The target is a DUF3775 domain-containing protein from Acetobacteraceae.

Target sequence: MSDSTDDDEFDLGISLETVATVVDHLRAIQDDEGDENIDPDDEEPEEGEEDFDEDTLATFIEELNEDEQAALVALAWTGRGDYEADQWEEAVAMAKERGAGLSTAEYLLQMDMAGDLVAEGLAVFGISVEDVER

Starting minibinder sequence: SRRLRRYQIMARLLRLMVERGRERAPKEIEKFARALRRFERYLRKAEGVSDEEFRRRLKDIKREQREVMRGFKELVRKLQ

Structure prediction before any mutation:
Amino acid sequence: MSDSTDDDEFDLGISLETVATVVDHLRAIQDDEGDENIDPDDEEPEEGEEDFDEDTLATFIEELNEDEQAALVALAWTGRGDYEADQWEEAVAMAKERGAGLSTAEYLLQMDMAGDLVAEGLAVFGISVEDVER
Amino acid sequence: SRRLRRYQIMARLLRLMVERGRERAPKEIEKFARALRRFERYLRKAEGVSDEEFRRRLKDIKREQREVMRGFKELVRKLQ
């Protein structure tokens, strides 16, 4: 099992590139509101830009299949501490059962610190989101 | 700059959509992929430029983003 952290875990039902890209986008939305280093000389973002970015992410997430959408939610829950790595199938099943009525995109966009939680979920599986090529 | 990185993240998301769409709508994806490649090129040209030069390029980057996003929404509609 010498390669378990690199090869065996990318079968989460969603590609690591996709997860990392979603994390980046969620964090970018979050950073615009509480940016660590706001440049006062920068031209301010126009008010409509934040909604536009959320709409793009939401559209992308809705085009993912059910397994992929459930994996994103399950990763966030795992990062939050609700599930351990060896409970992955249970977390995915619960994420699928959650889905009546509320979209995955709306759920993640309303979740506080969702990008960081998904990234932490990857870390539970031994994957640093910074190491994922994208 | 953080604004450039935000556009790059969005472009990456759209790139993944292109890859997923090639299996379902290869003809329509080719037009969108060309528009996306143009947007990506504008972003690459903005890497490492001075703050003044970046501000000068920002209007073009925003225009290219809007055109790519219009194509993206049309592609999503056709994938349904």
């Amino acid at each position: 099992m010498s390669d378990s952290t690199d090869d065996d875990e990318f079968d989460l039902g969603i590609s690591l590139e996709t997860v990392a890209t979603v994390v980046d986008h969620l964090r970018a939305i979050q950073d615009d509101e509480g940016d660590e280093n706001i440049d006062p000389d920068d031209e301010e973002p126009e008010e409509g830009e934040e909604d536009f970015d959320e709409d793009t992410l939401a559209t992308f997430i809705e085009e993912l299949n059910e397994d992929e959408q459930a994996a994103l939610v399950a990763l966030a829950w795992t990062g939050r501490g609700d599930y351990e790595a060896d409970q992955w199938e249970e977390a995915v099943a619960m994420a699928k059962e959650r889905g009546a009525g509320l979209s995955t995109a709306e759920y993640l966009l309303q979740m506080d610190m969702a990008g960081d939680l998904v990234a932490e979920g990857l870390a539970v599986f031994g994957i640093s989101v910074e190491d994922v090529e994208r | 700059s953080r604004r450039l990185r935000r556009y790059q993240i969005m472009a990456r998301l759209l790139r993944l959509m292109v890859e997923r769409g090639r299996e379902r709508a290869p003809k329509e994806i080719e037009k969108f992929a060309r528009a996306l490649r143009r947007f990506e090129r504008y972003l690459r040209k903005a890497e490492g430029v001075s703050d003044e030069e970046f501000r000068r390029r920002l209007k073009d980057i925003k225009r290219e983003q809007r055109e790519v996003m219009r194509g993206f929404k049309e592609l999503v509609r056709k994938l349904q």

Every structure and binding outcome here comes from computation rather than experiment.

## Round 1: position 12

We substitute R to K at binder position 12, and predicted affinity is maintained. From helix 1, both side chains rest against target T21 and R134. Lysine adds a salt bridge to target E17 without evident benefit, so the starting design remains the baseline.

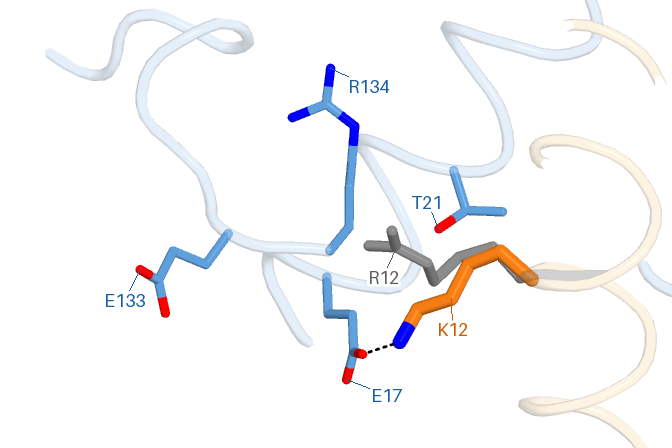
R to K at position 12 near target E17, T21 and R134, with the old side chain gray, the new one orange and target residues blue. Here and below, any dashes link polar atoms that lie close in one sampled model; the text follows the consensus of the predictions, so the two can differ.

## Round 2: positions 44 and 62

With R to E at position 44 and K to R at position 62, the modelled variant binds about as favorably as the baseline. Position 44, on helix 2, has no lasting target contact either way. On helix 3, K62 pairs with target E46 and E49, whereas arginine pairs with E43 and E46, probably an even trade. Neither substitution is kept.

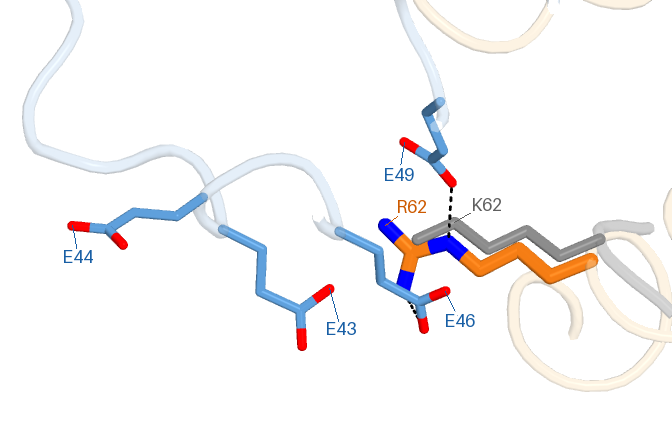
K to R at position 62 near target E43, E46 and E49.

## Round 3: positions 72 and 76

For F to Y at position 72 with V to N at position 76, predicted binding strength seems level with the baseline. Binder F72 lies against target T56 and T59; tyrosine keeps only T59 but hydrogen-bonds to it. Asparagine merely grazes that threonine, where valine packed. Gains and losses may cancel, and the baseline stands.

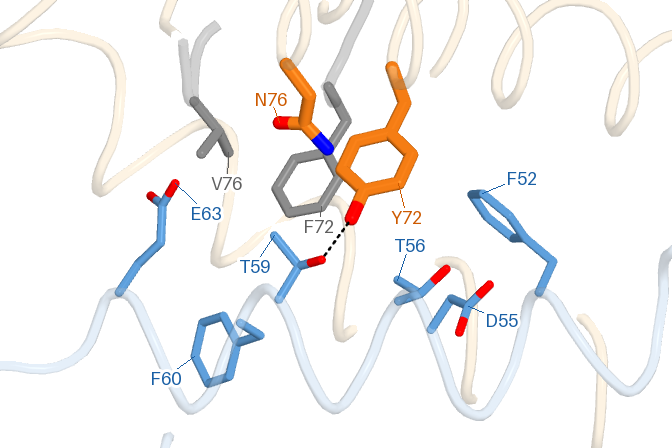
F to Y at position 72 and V to N at position 76 near target T56 and T59.

## Round 4: positions 3 and 16

We try R to E at position 3 with L to F at position 16; the computed verdict is strongly detrimental. In the baseline, R3 brushes target D42, and L16 fits against target E17, T21 and F60. The variant cannot be placed reliably, so there are no new contacts to read. Charge repulsion or a crowded ring could be responsible, and both substitutions are dropped.

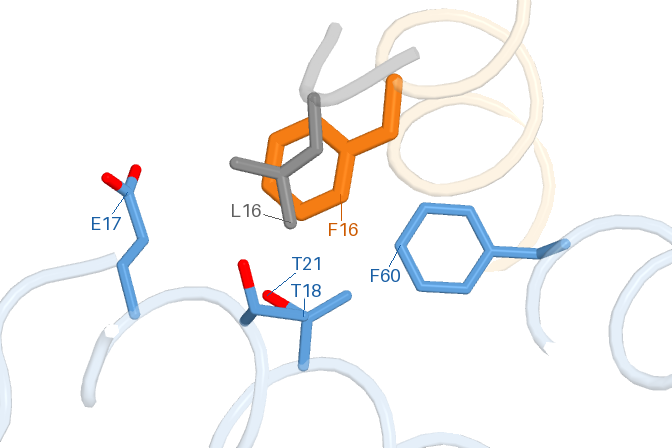
L to F at position 16 near target E17, T21 and F60.

## Round 5: positions 2 and 69

The change is R to Y at position 2 with M to Y at position 69, and the predicted hold is tighter. Position 2 gives up its salt bridge to target D35. Y69 retains methionine's packing against target F52 and adds contact with D55, including a hydrogen bond, while binder R12 gains a salt bridge to target D24. Y69 looks the likelier contributor, though it is not isolated. Both substitutions enter the baseline.

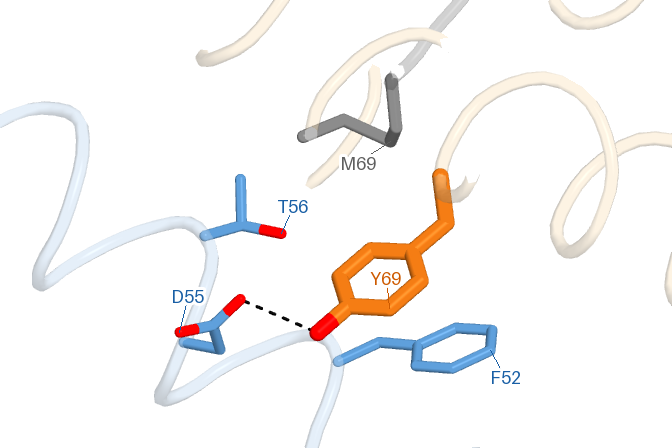
M to Y at position 69 near target F52 and D55.

## Round 6: position 51

With D to R at position 51, the modelled interaction gains strength over the baseline. The aspartate on helix 3 has no stable partner, but arginine forms a salt bridge with D39 in a target loop. A long, positive side chain plausibly suits this acidic stretch, even though binder R6 stops packing against target D32. R51 is carried forward.

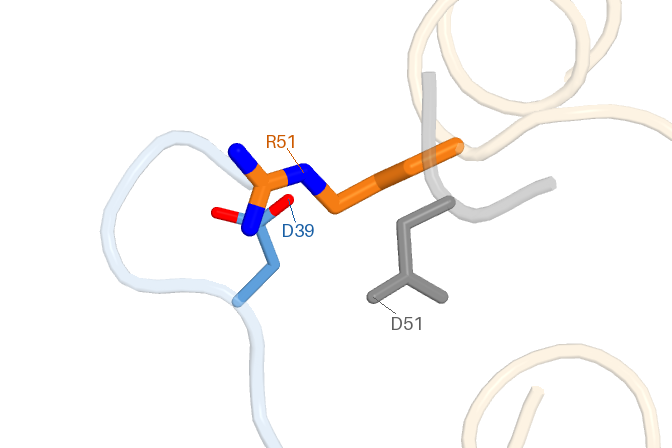
D to R at position 51 near target D39.

## Round 7: positions 2 and 69

We substitute Y to I at position 2 and Y to F at position 69, and predicted affinity worsens sharply. Phenylalanine still meets target F52 but lacks the hydroxyl that bonded to D55. New contacts, from binder I2, R3 and M10 to target I38, E49 and F52 respectively, do not compensate. The missing hydroxyl is a reasonable suspect, but I2 may share the blame. Both tyrosines stay.

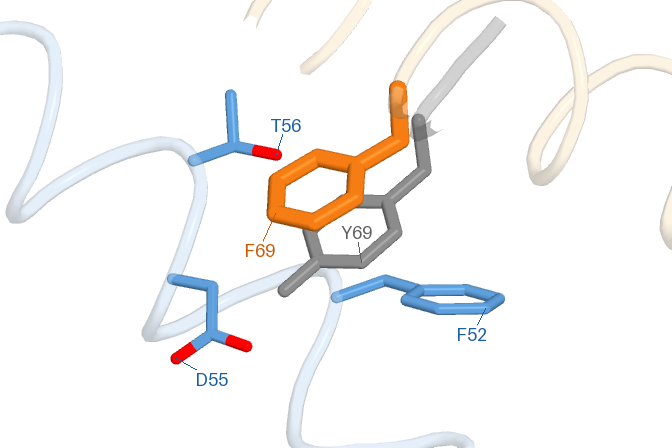
Y to F at position 69 near target F52 and D55.

## Round 8: position 9

With I to R at position 9, the modelled variant binds far less favorably than the baseline. Isoleucine sits against target D24 and H25; arginine lies along D24 and A28 and makes a backbone hydrogen bond with H25. Even beside an acid, compact hydrophobic packing appears more valuable here than positive charge. I9 stays.

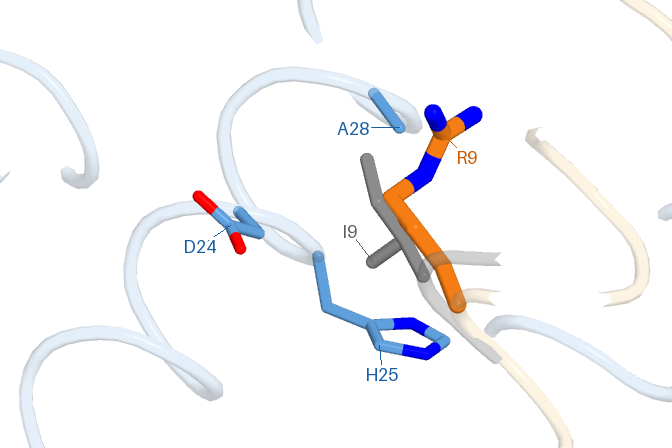
I to R at position 9 near target D24, H25 and A28.

## Round 9: position 66

For R to F at position 66, predicted binding strength seems level with the baseline. Either residue leans on target F52, suggesting that arginine's aliphatic stem serves as well as a ring. Binder F72 also picks up target F60, to little effect, and R66 remains.

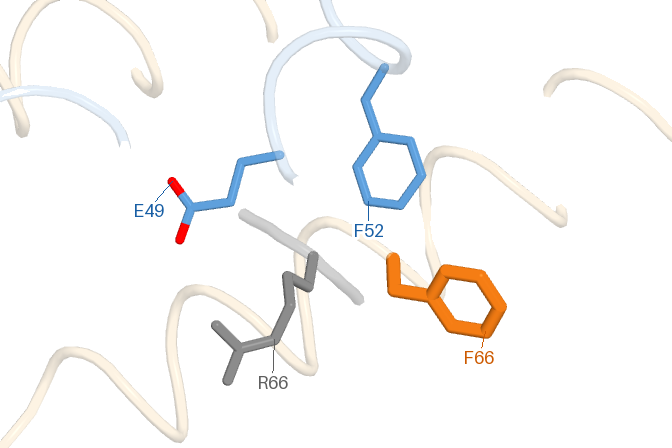
R to F at position 66 near target E49 and F52.

## Round 10: positions 2 and 29

We try Y to R at position 2 with I to A at position 29; the computed verdict is beneficial. Arginine pairs with target D31, where tyrosine had no regular partner. Position 29, on helix 2, stays out of the interface. Binder R3 gains target E49 and M10 gains target F52 and D53, while other contacts go, including the bridge from binder R24 to target E63. Either substitution could be reseating helix 1, and both join the baseline.

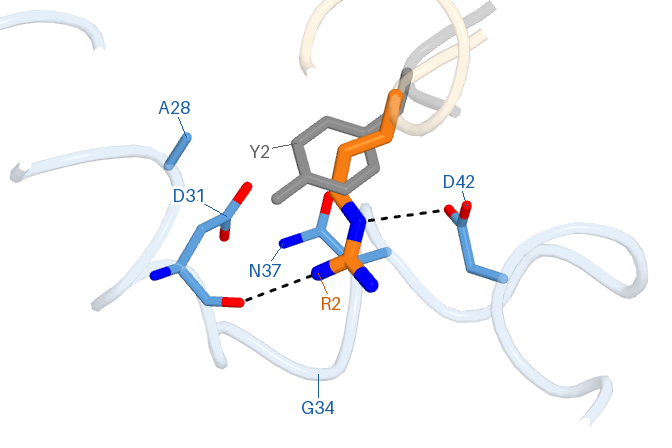
Y to R at position 2 near target D31.

## Round 11: positions 13 and 51

The change is L to R at position 13 with R to V at position 51, and the predicted hold is much looser. No dependable arrangement of the complex emerges. L13 normally nestles among target T21, H25, L57 and F60, where burying a charge would probably be costly, and valine cannot form the salt bridge to target D39. The effects cannot be separated, and neither substitution is kept.

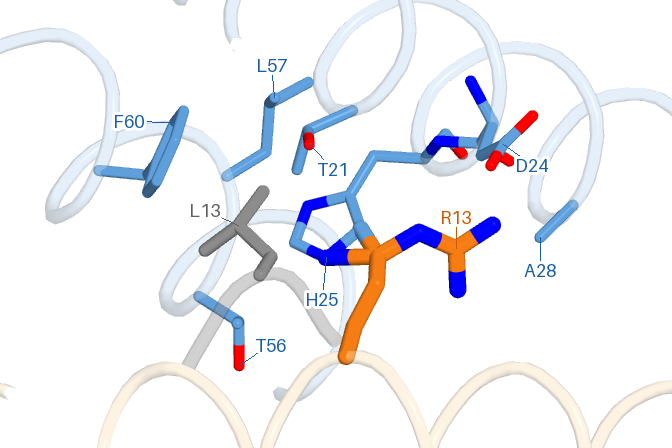
L to R at position 13 near target T21, H25, L57 and F60.

## Round 12: positions 65 and 69

With Q to F at position 65 and Y to M at position 69, the modelled interaction loses strength. Both positions still touch target F52, but target D55 loses its hydrogen bond from position 69 and its salt bridge from binder K73. Binder R51 also releases target D39. This fits a role for the tyrosine hydroxyl, although F65 could contribute. The baseline holds.

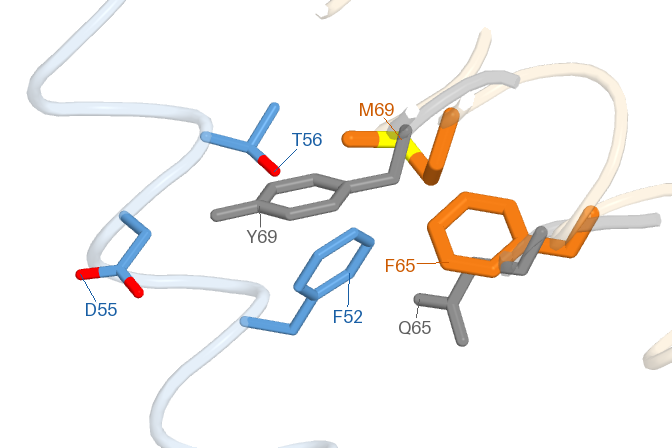
Q to F at position 65 and Y to M at position 69 near target F52 and D55.

## Round 13: position 13

We substitute L to N at position 13, and predicted affinity falls steeply. Asparagine hydrogen-bonds to target H25 and touches T56 and F60, but gives up leucine's contacts with T21 and L57. A polar amide seems a poor replacement in this largely hydrophobic site, so L13 is retained.

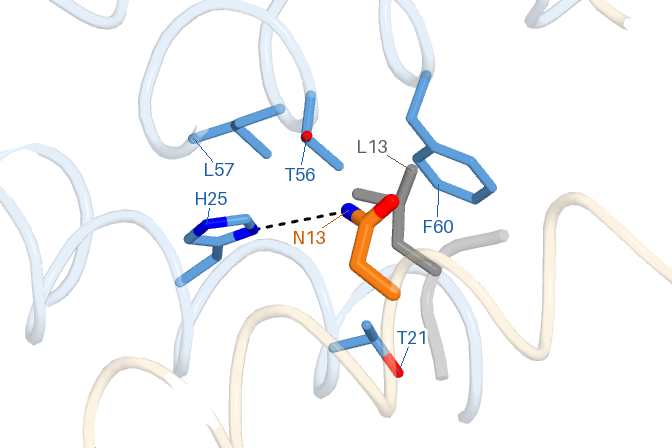
L to N at position 13 near target H25, L57 and F60.

## Round 14: positions 12 and 13

With R to H at position 12 and L to F at position 13, the modelled variant binds far less favorably. Histidine keeps target T21 and R134. Phenylalanine adds target V22 and T56 to leucine's partners, yet binder I9 loses target H25 and M10 loses target T56. The ring may prop the helix away, though histidine's weaker charge could also matter. Both are dropped.

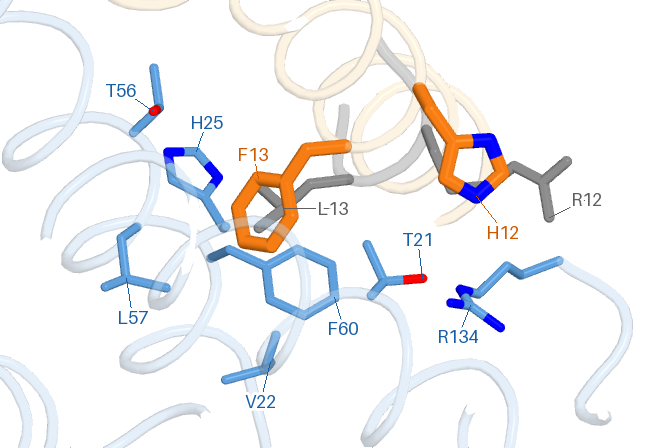
R to H at position 12 and L to F at position 13 near target T21, V22, F60 and R134.

## Round 15: position 2

For R to N at position 2, predicted binding strength seems level with the baseline. The salt bridge to target D31 disappears, and asparagine only skims target G34, N37 and I38. That bridge therefore looks dispensable, which cautions against crediting it for round 10. R2 stays.

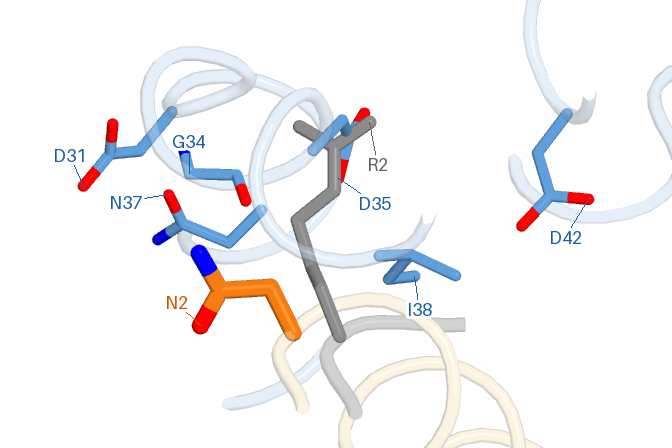
R to N at position 2 near target D31, G34, N37 and I38.

## Round 16: positions 73 and 76

We try K to Y at position 73 with V to S at position 76; the computed verdict is strongly detrimental. Lysine pairs with target D55 and hydrogen-bonds to T59, while valine covers target T59 and E63. Their replacements hardly reach these partners. Round 3 tolerated losing valine, which points toward K73, though in a different background. Neither substitution is kept.

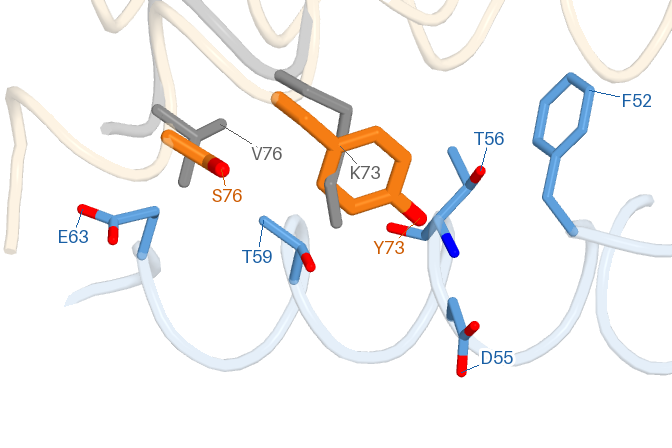
K to Y at position 73 and V to S at position 76 near target D55, T59 and E63.

## Round 17: position 51

The change is R to K at position 51, and the predicted hold is about the same. Lysine preserves the salt bridge to target D39 and also touches D41, suggesting that either positive side chain will do. The baseline keeps R51.

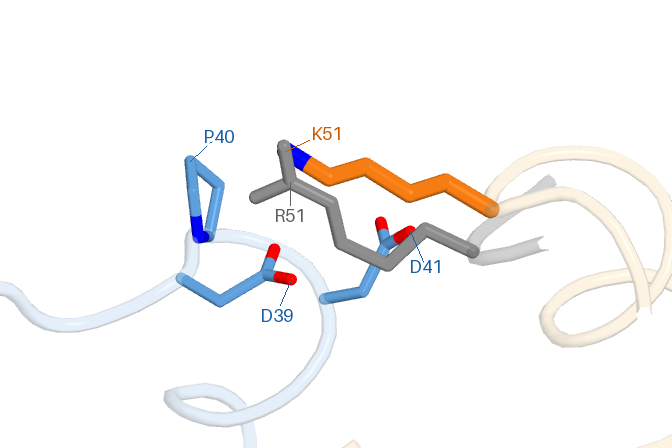
R to K at position 51 near target D39 and D41.

## What the predictions favor

The round 10 design ranks best, with predicted binding far better than the start. It differs by I to A at position 29, D to R at position 51 and M to Y at position 69.

Final sequence: SRRLRRYQIMARLLRLMVERGRERAPKEAEKFARALRRFERYLRKAEGVSREEFRRRLKDIKREQREVYRGFKELVRKLQ

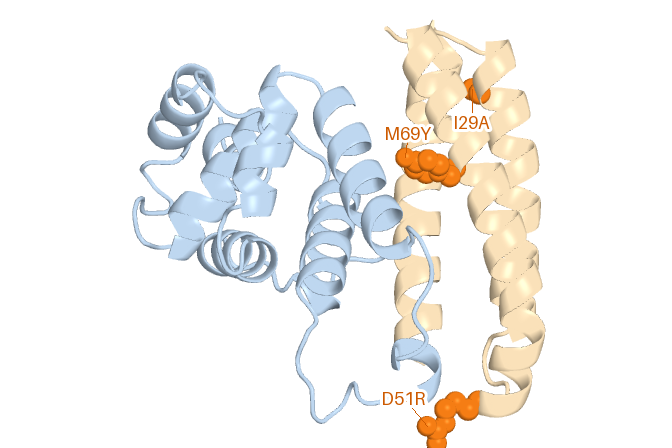
The final complex, with the target pale blue, the binder pale orange and side chains that differ from the start as orange spheres.

On binder helix 1, the predictions favor medium-sized aliphatic residues: I9 against target D24 and H25, and L13 and L16 around target T21 and F60. They disfavor arginine at 9 and asparagine at 13. Arginine at 13 and phenylalanine at 13 or 16 also look risky, on the evidence of paired substitutions.

On helix 3, they favor arginine or lysine at 51, facing target D39. Paired substitutions also support tyrosine at 69, spanning target F52 and D55, and lysine at 73, engaging target D55 and T59. Binder positions 2, 12, 62 and 66 tolerate some variation. Overall, the modelled target prefers a snug hydrophobic center, with positive charge placed around it where side chains can reach the acidic surface.